The target is dynein light chain roadblock-type 2 from Lepeophtheirus salmonis.

Target sequence: MLVEEMEEKFKRIVSHTRNEDVLGGLIIDEEGSVIKSTLDNKLTETYADFIAELVSNARKLFRNLDDDVTFFRYTTKKFNVMIALDKSFLFVVLTSSYLASNVN

Starting nanobody, numbered sequentially along the chain: QVQLVESGGGLVQAGGSLTLSCVASGRSRGFASMGWFRQAPGKEREFVAAIIMYDGSTNYADSVKGRFTISRDDAKNTVYLQMNSLKPEETAVYYCAADYNSTLSPSPSEYGYWGQGTQVTVSS

Co-folded model of the target and the binder:
């Protein structure tokens, strides 16, 4: 996948934000191996490990139903996390959670 | 949980050759940059070489240019240091270094991950 294609996919994911400040992004494969990151080392390591595990489990469920997950979003105390699943790649965008409490 | 493990160190005669390996392992492996530093007793950690894993771009300390070669495997989980024409003053612990962001910097502060080191001893 070309670098330009990756940037376009990140921009599309950002369109799903809710007036949240984008903190950065991460591209990993299905096993959690890091392909590209704009995050600091600690966030990169932590989120690569966590998201690979999360997505693996979600895919197992939906493959048992002859389905597949393509996108999901979750909010923590610190971050909003959007994950787009495209073939063997996971495109991750982190945004600030400080605005999440204002979206009811 | 990501780890860097060096191997290939040992005792070698001056003028000899040695190949070091460093394997990145763990789920979040896949560093953008990997490299080698060395530290002799009583001295500060010294840059040897670095490589950008994506495109193979390299940087070498002037003291090793032409004698040392850094390379990577096809899977981009392993970096190698081929050391030729070794000199006694190159006796040191050699450390693998890595970072998720691209860098060829000779500064140790640019690398967030480090191995435990492997000893290289060059006898005269």
């Amino acid at each position: 996948m070309l670098v330009e294609e990756m940037e376009e996919k990140f921009k599309r994911i950002v369109s799903h934000t809710r007036n949240e400040d984008v903190l950065g992004g991460l591209i990993i494969d299905e096993e959690g191996s890091v392909i590209k990151s704009t995050l600091d080392n600690k966030l990169t390591e932590t989120y690569a490990d966590f998201i690979a595990e999360l997505v693996s489990n979600a895919r197992k469920l939906f493959r048992n139903l002859d389905d597949d997950v393509t996108f999901f979003r979750y909010t923590t105390k610190k971050f909003n996390v959007m994950i787009a699943l495209d073939k063997s790649f996971l495109f991750v965008v982190l945004t600030s959670s400080y605005l999440a409490s204002n979206v009811n | 949980q990501v780890q860097l493990v060096e191997s290939g160190g040992g005792l070698v005669q001056a003028g000899g050759s040695l190949t070091l390996s460093c394997v990145a392992s763990g789920r979040s492996r896949g560093f953008a940059s990997m490299g080698w530093f060395r530290q002799a007793p009583g001295k500060e950690r010294e840059f040897v070489a670095a490589i950008i894993m994506y495109d193979g771009s390299t940087n070498y300390a002037d003291s090793v240019k032409g004698r040392f070669t850094i390379s990577r495997d096809d899977a981009k989980n392993t970096v190698y240091l081929q050391m030729n024409s070794l000199k006694p003053e190159e006796t040191a612990v050699y450390y693998c270094a890595a970072d998720y962001n691209s860098t060829l910097s000779p500064s140790p502060s640019e690398y967030g991950y480090w191995g435990q080191g492997t000893q290289v001893t060059v006898s005269s």

All structures and binding effects described here come from computation, not from measurement.

What happens when R27T is made in CDR1 of the starting nanobody? The variant is expected to be a much weaker binder. In the parent, R27 forms a salt bridge with target E53, rests against D49 and shares a backbone hydrogen bond with S33. With threonine, the calculation finds no reliable placement for the nanobody. A short, neutral side chain cannot replace arginine's reach or charge, which this initial arrangement may depend on.

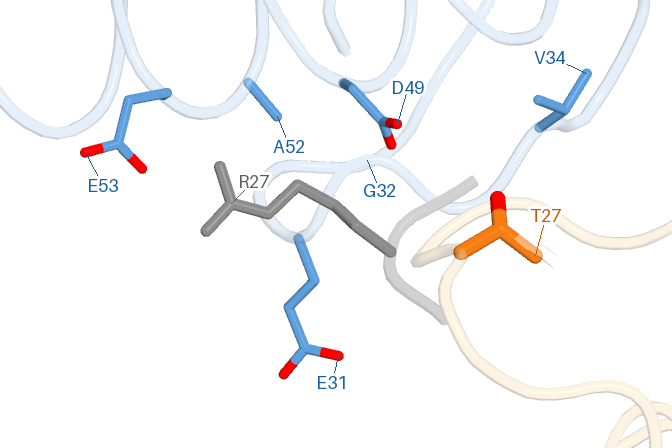
R27T is overlaid on the parent's pose near target D49 and E53, with the old side chain gray, the new one orange and target residues blue. Here and below, any dashes link polar atoms that lie close in one sampled model; the text goes by what most predictions agree on, which may be fewer bonds.

How does the starting design fare with Y100S and Y113T, both in CDR3? The calculation strongly disfavors the pair. Binder Y100 lies against target V34, N41, T44 and E45, while Y113 leans on N41 and hydrogen-bonds to its backbone and to E45. Without these rings, the binding geometry becomes uncertain. Small hydroxyl-bearing side chains probably cannot cover the same helix surface, although this step does not separate the two losses.

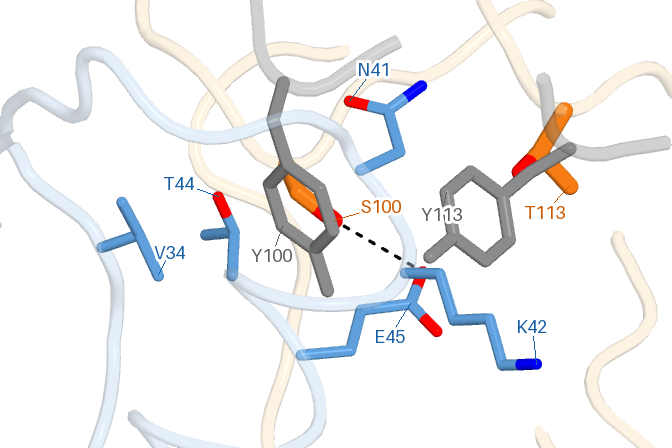
Y100S and Y113T are shown with target V34, N41, T44 and E45.

What is the effect of S28F in CDR1? By the score, it is far inferior to the parent. Binder S28 sits against E45 on the target helix and hydrogen-bonds to D49 through both its side chain and its backbone. The phenylalanine variant has no dependable modelled complex. Its ring lacks a hydroxyl and is likely too large for a position so close to the helix.

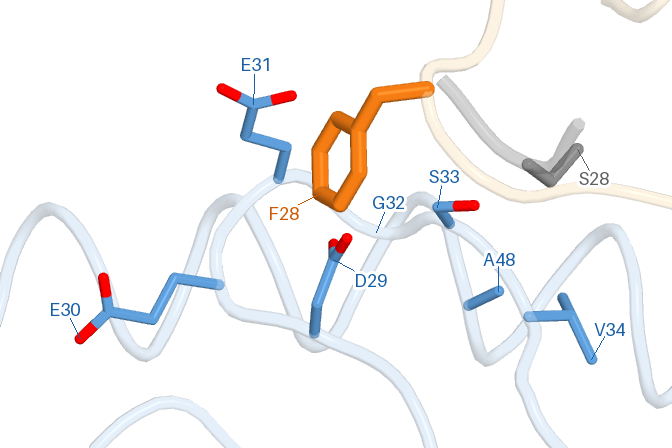
S28F is overlaid on the parent's pose near target G32, S33, V34 and A48.

Where does combining R27N in CDR1 with D99G in CDR3 lead? This variant is expected to be a weaker binder. Asparagine lacks the positive charge that R27 offers target E53, and glycine lacks the side chain with which binder D99 hydrogen-bonds to target N41. No trustworthy pose emerges, and either replacement could be responsible.

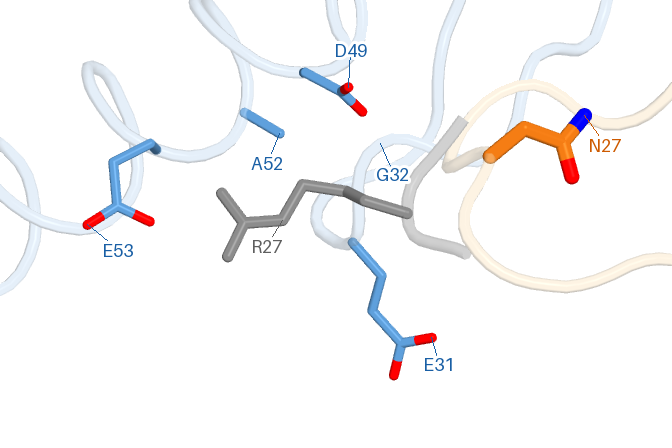
R27N is overlaid on the parent's pose near target D49, A52 and E53.

What about R27L and D99R at the same two positions? The pair is heavily disfavored by the calculation, which cannot settle on a complex. Leucine offers a nonpolar surface but no salt bridge to target E53, while arginine puts a long, positive side chain where a short acid met target N41. The result fits a role for R27 in the starting pose, but the charge reversal at binder position 99 could matter as much.

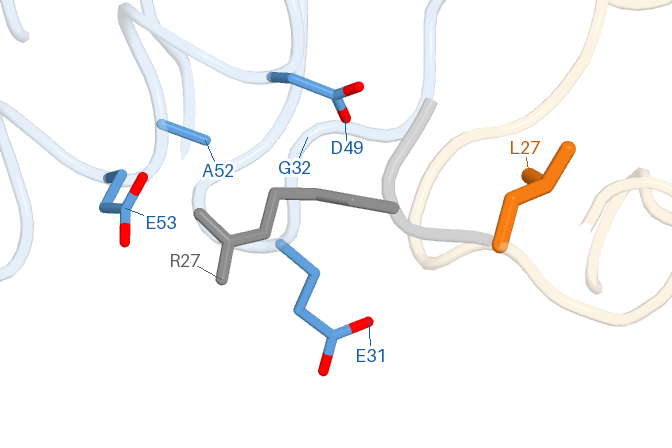
R27L is shown with target E31, D49, A52 and E53.

How do the CDR3 replacements N101Q and Y111W compare with the starting design? Together they are superior by the score, and this variant becomes the parent. Binder N101 only grazes target S37, L39 and N41, whereas Q101 hydrogen-bonds to the backbone of S37 and L39. Glutamine carries the same amide on a longer arm, which plausibly brings it within reach. Binder position 111 has no lasting target contact as either tyrosine or tryptophan. The contacts therefore point toward N101Q, though neither replacement is tested alone.

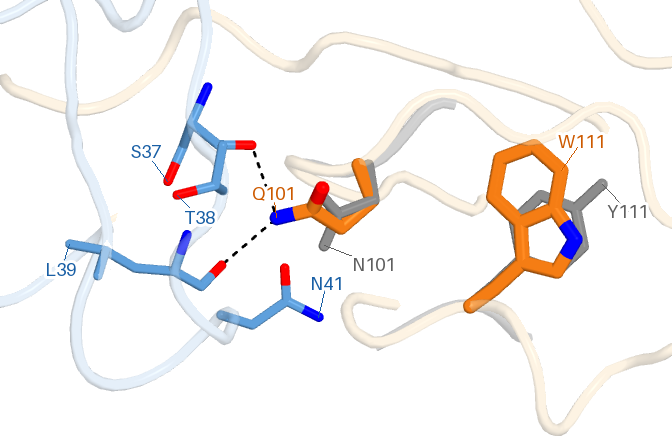
N101Q and Y111W are shown with target S37, T38, L39 and N41.

What follows from adding S28E in CDR1 and G112S in CDR3? A much weaker binder is expected, with no convincing placement on the target. In the parent, S28 contacts target E45 and hydrogen-bonds to D49, so glutamate would bring extra length and a negative charge up against two acids. Binder G112 merely brushes target N41, but serine could restrict the shape of its loop. Crowding and repulsion at position 28 are a reasonable explanation, with the share of G112S unknown.

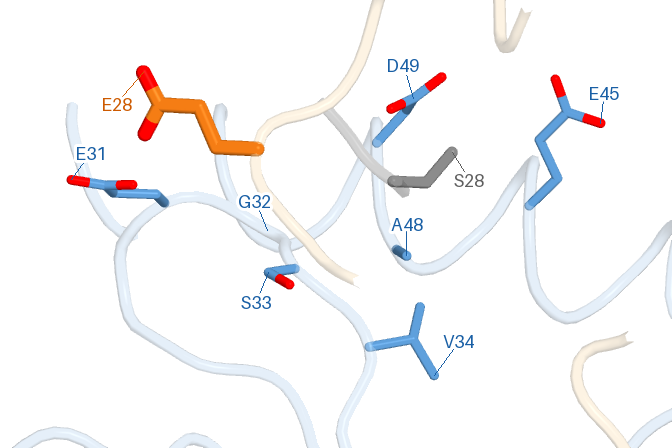
S28E is overlaid on the parent's pose near target V34, E45, A48 and D49.

Binder R29 in CDR1 forms a salt bridge with target E31, so what does R29S do? The calculation favors it, and it is carried forward. S29 makes no persistent target contact, but the nanobody shifts. Binder G30 gains a backbone hydrogen bond with target V34, and binder S28 trades its bond to the D49 side chain for bonds to the backbone of E45 and D49. Binder R27 loses its backbone bond to target S33 and its contact with A52. An exposed salt bridge often contributes little because water competes for both charges, and giving this one up may let CDR1 settle more favorably.

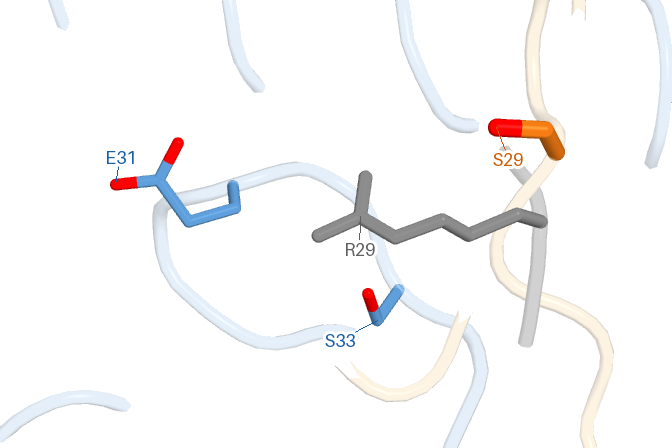
R29S is shown with target E31 and S33.

What comes of making D99N and S102G in CDR3 of this parent? The result is expected to be a stronger binder and becomes the new parent. Both positions lose their steady contacts: D99 its hydrogen bond to target N41, and S102 its bond to the backbone of target I35. Their neighbors rearrange, however. Binder Y100 gains a backbone hydrogen bond with S37 on the target strand, and Q101 bonds to N41 while releasing L39. Glycine's flexibility or the removal of a charge may help the loop fit, but the two effects cannot be told apart.

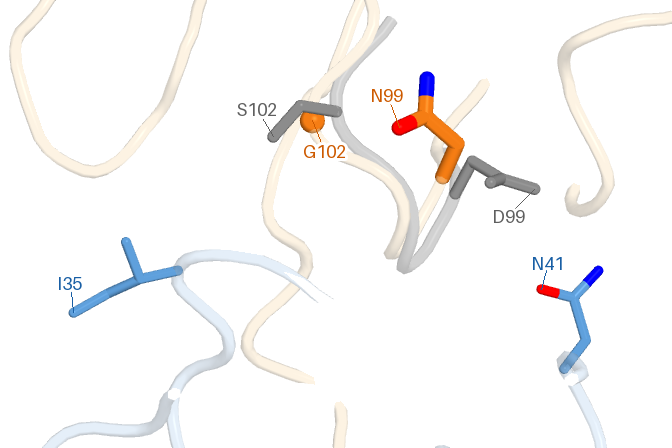
S102G and D99N are shown with target I35 and N41.

How is Y100R in CDR3 judged? It is far inferior by the score, and its position on the target is unresolved. The parent's Y100 covers target V34, N41, T44 and E45 while its backbone pairs with S37. Arginine might seem a good partner for E45, but it is flexible and costly to bury. This patch appears to need a broad, uncharged ring more than a complementary charge.

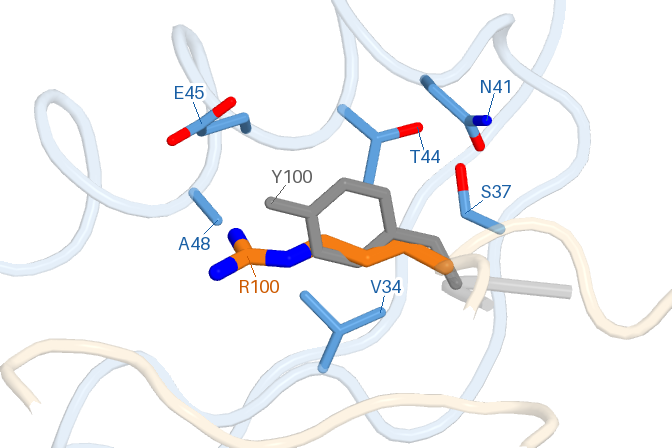
Y100R is shown with target V34, S37, N41, T44 and E45.

What does S28T do in CDR1? Predicted binding is essentially unchanged, and the parent stays. Threonine keeps serine's hydrogen bond to the backbone of target E45 and its contact with that residue, adds contact with A48 and drops the bonds to D49. Elsewhere, binder R27 meets target D49 and binder A32 gains a backbone bond with V34, while Y113 loses its bond to the N41 backbone. These exchanges seem to balance, suggesting that a small side chain with a hydroxyl suits the site.

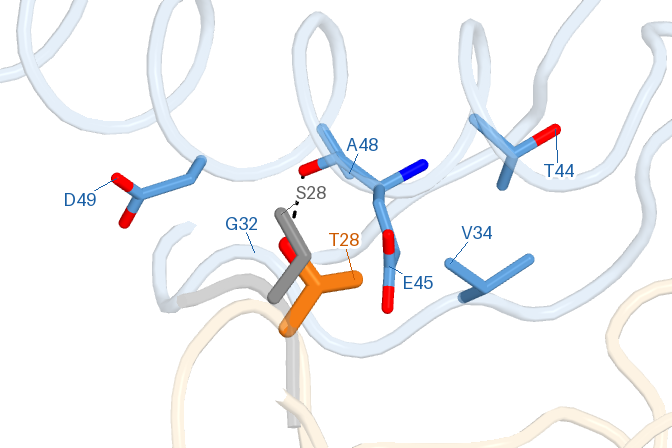
S28T is shown with target E45, A48 and D49.

What is the outcome of G30T in CDR1 together with Y54R in CDR2? The calculation disfavors this step by a wide margin and yields no credible pose. In the parent, G30 pairs its backbone with target V34, while Y54 hydrogen-bonds to the backbone of target M1 and nestles against M6, I35 and F89. A charged arginine is a poor match for that hydrophobic cluster, making Y54R a likely cause. Branched threonine could also disturb the backbone pairing, so the blame remains uncertain.

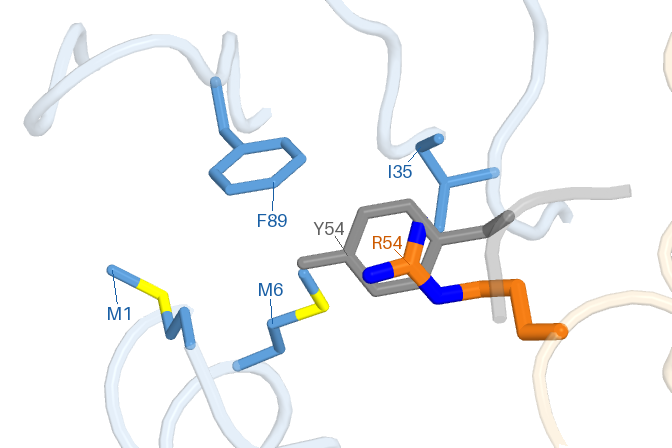
Y54R is shown with target M1, M6, I35 and F89.

How does S28T in CDR1 behave alongside Y100F in CDR3? The combination is expected to be a weaker binder. F100 keeps tyrosine's contacts with target V34, N41, T44 and E45 and its backbone bond with S37. T28, however, gives up serine's bonds to the helix and only skims D49, and binder Y113 loses its bond to the N41 backbone. Since S28T alone is about neutral, the cost seems to come from Y100F or from the pairing. The tyrosine hydroxyl may matter, although the contacts at position 100 do not show how.

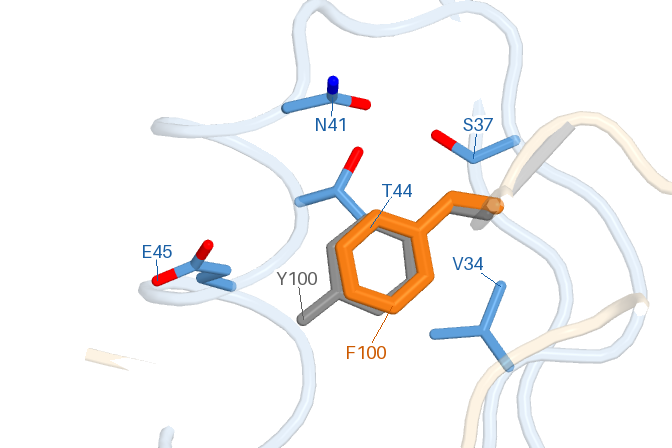
Y100F is shown with target V34, S37, N41, T44 and E45.

What do G26D and G30R, both in CDR1, do to the parent? They are inferior by the score. R30 keeps the backbone bond with target V34 and adds a salt bridge to E31, along with a hydrogen bond and close contact with S33. D26 loses glycine's faint contact with target D49. Binder S28 gains a bond to D49 but lets go of target E45, and framework residue V2 no longer rests on E45 either. The looser hold on the helix may outweigh the new contacts, perhaps because aspartate is unwelcome near this acidic surface.

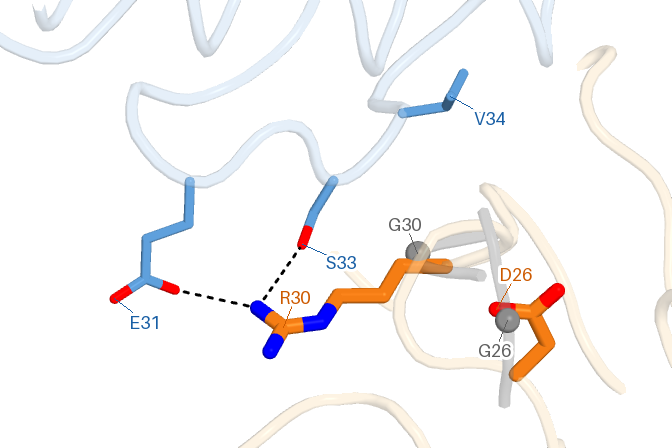
G30R and G26D are shown with target E31, S33 and V34.

And if G30R is instead paired with R27F, also in CDR1? The calculation rates this about level with the parent, which is retained. By now R27 has only glancing contact with target E45, T46 and D49, whereas F27 lies against D49 and F50. R30 preserves the V34 backbone bond, touches target S33 and bonds to the backbone of E31, and binder A32 also pairs with V34. These additions bring no net predicted gain. Arginine at position 27 seems dispensable now that it has no salt bridge, and the tolerance of R30 here casts suspicion on G26D in the previous step.

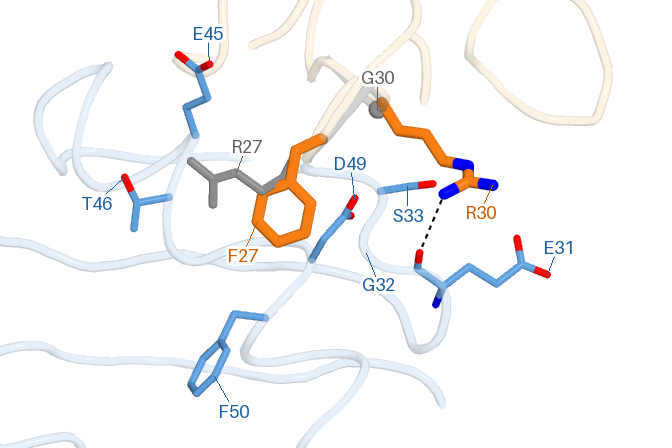
G30R and R27F are shown with target E31, S33, D49 and F50.

What results from Q101D in CDR3? The variant is expected to be a far weaker binder, and no well-defined complex is found. The parent's Q101 hydrogen-bonds to target N41. Aspartate is shorter, negatively charged and unable to donate a side-chain hydrogen bond, so it probably fits poorly among the nearby backbone carbonyls. Asparagine is equally short and is tolerated in the starting design, which suggests that length is not the whole problem.

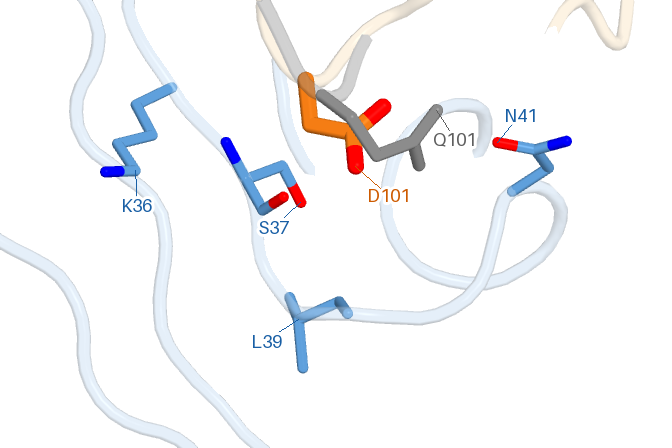
Q101D is overlaid on the parent's pose near target K36, S37, L39 and N41.

The best design overall is the parent carrying R29S, D99N, N101Q, S102G and Y111W. It is far superior to the starting nanobody by the score, and its interface is modelled with confidence.

Final sequence: QVQLVESGGGLVQAGGSLTLSCVASGRSSGFASMGWFRQAPGKEREFVAAIIMYDGSTNYADSVKGRFTISRDDAKNTVYLQMNSLKPEETAVYYCAANYQGTLSPSPSEWGYWGQGTQVTVSS

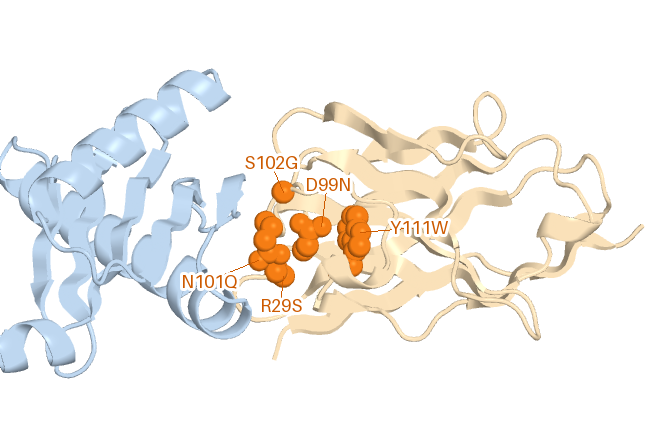
The whole final complex shows the target in pale blue and the binder in pale orange, with side chains that differ from the start as orange spheres.

For this target, the predictions favor a binder that holds the helix from N41 to D49 and pairs its backbone with nearby V34 and S37. On the binder, they favor tyrosine at 100 across that surface and a long, neutral amide at 101 to reach target N41. Position 28 suits a small hydroxyl-bearing residue, serine or threonine, against target E45. Binder V2 and Y113 also hold the helix, and Y54 covers the hydrophobic cluster of target M6, I35 and F89, though none is tested alone. Binder position 30 supplies a backbone bond to target V34, for which glycine suffices, and serine is favored over arginine at 29.

The predictions argue against a bulky ring at binder position 28, arginine at 100 and aspartate at 101. With less certainty, because they come from paired replacements, they also discourage acids at 26 and 28, arginine at 54 and small side chains in place of Y100 and Y113. Salt bridges to target E31 bring no evident advantage, and close fit along the helix and strand appears to count for more.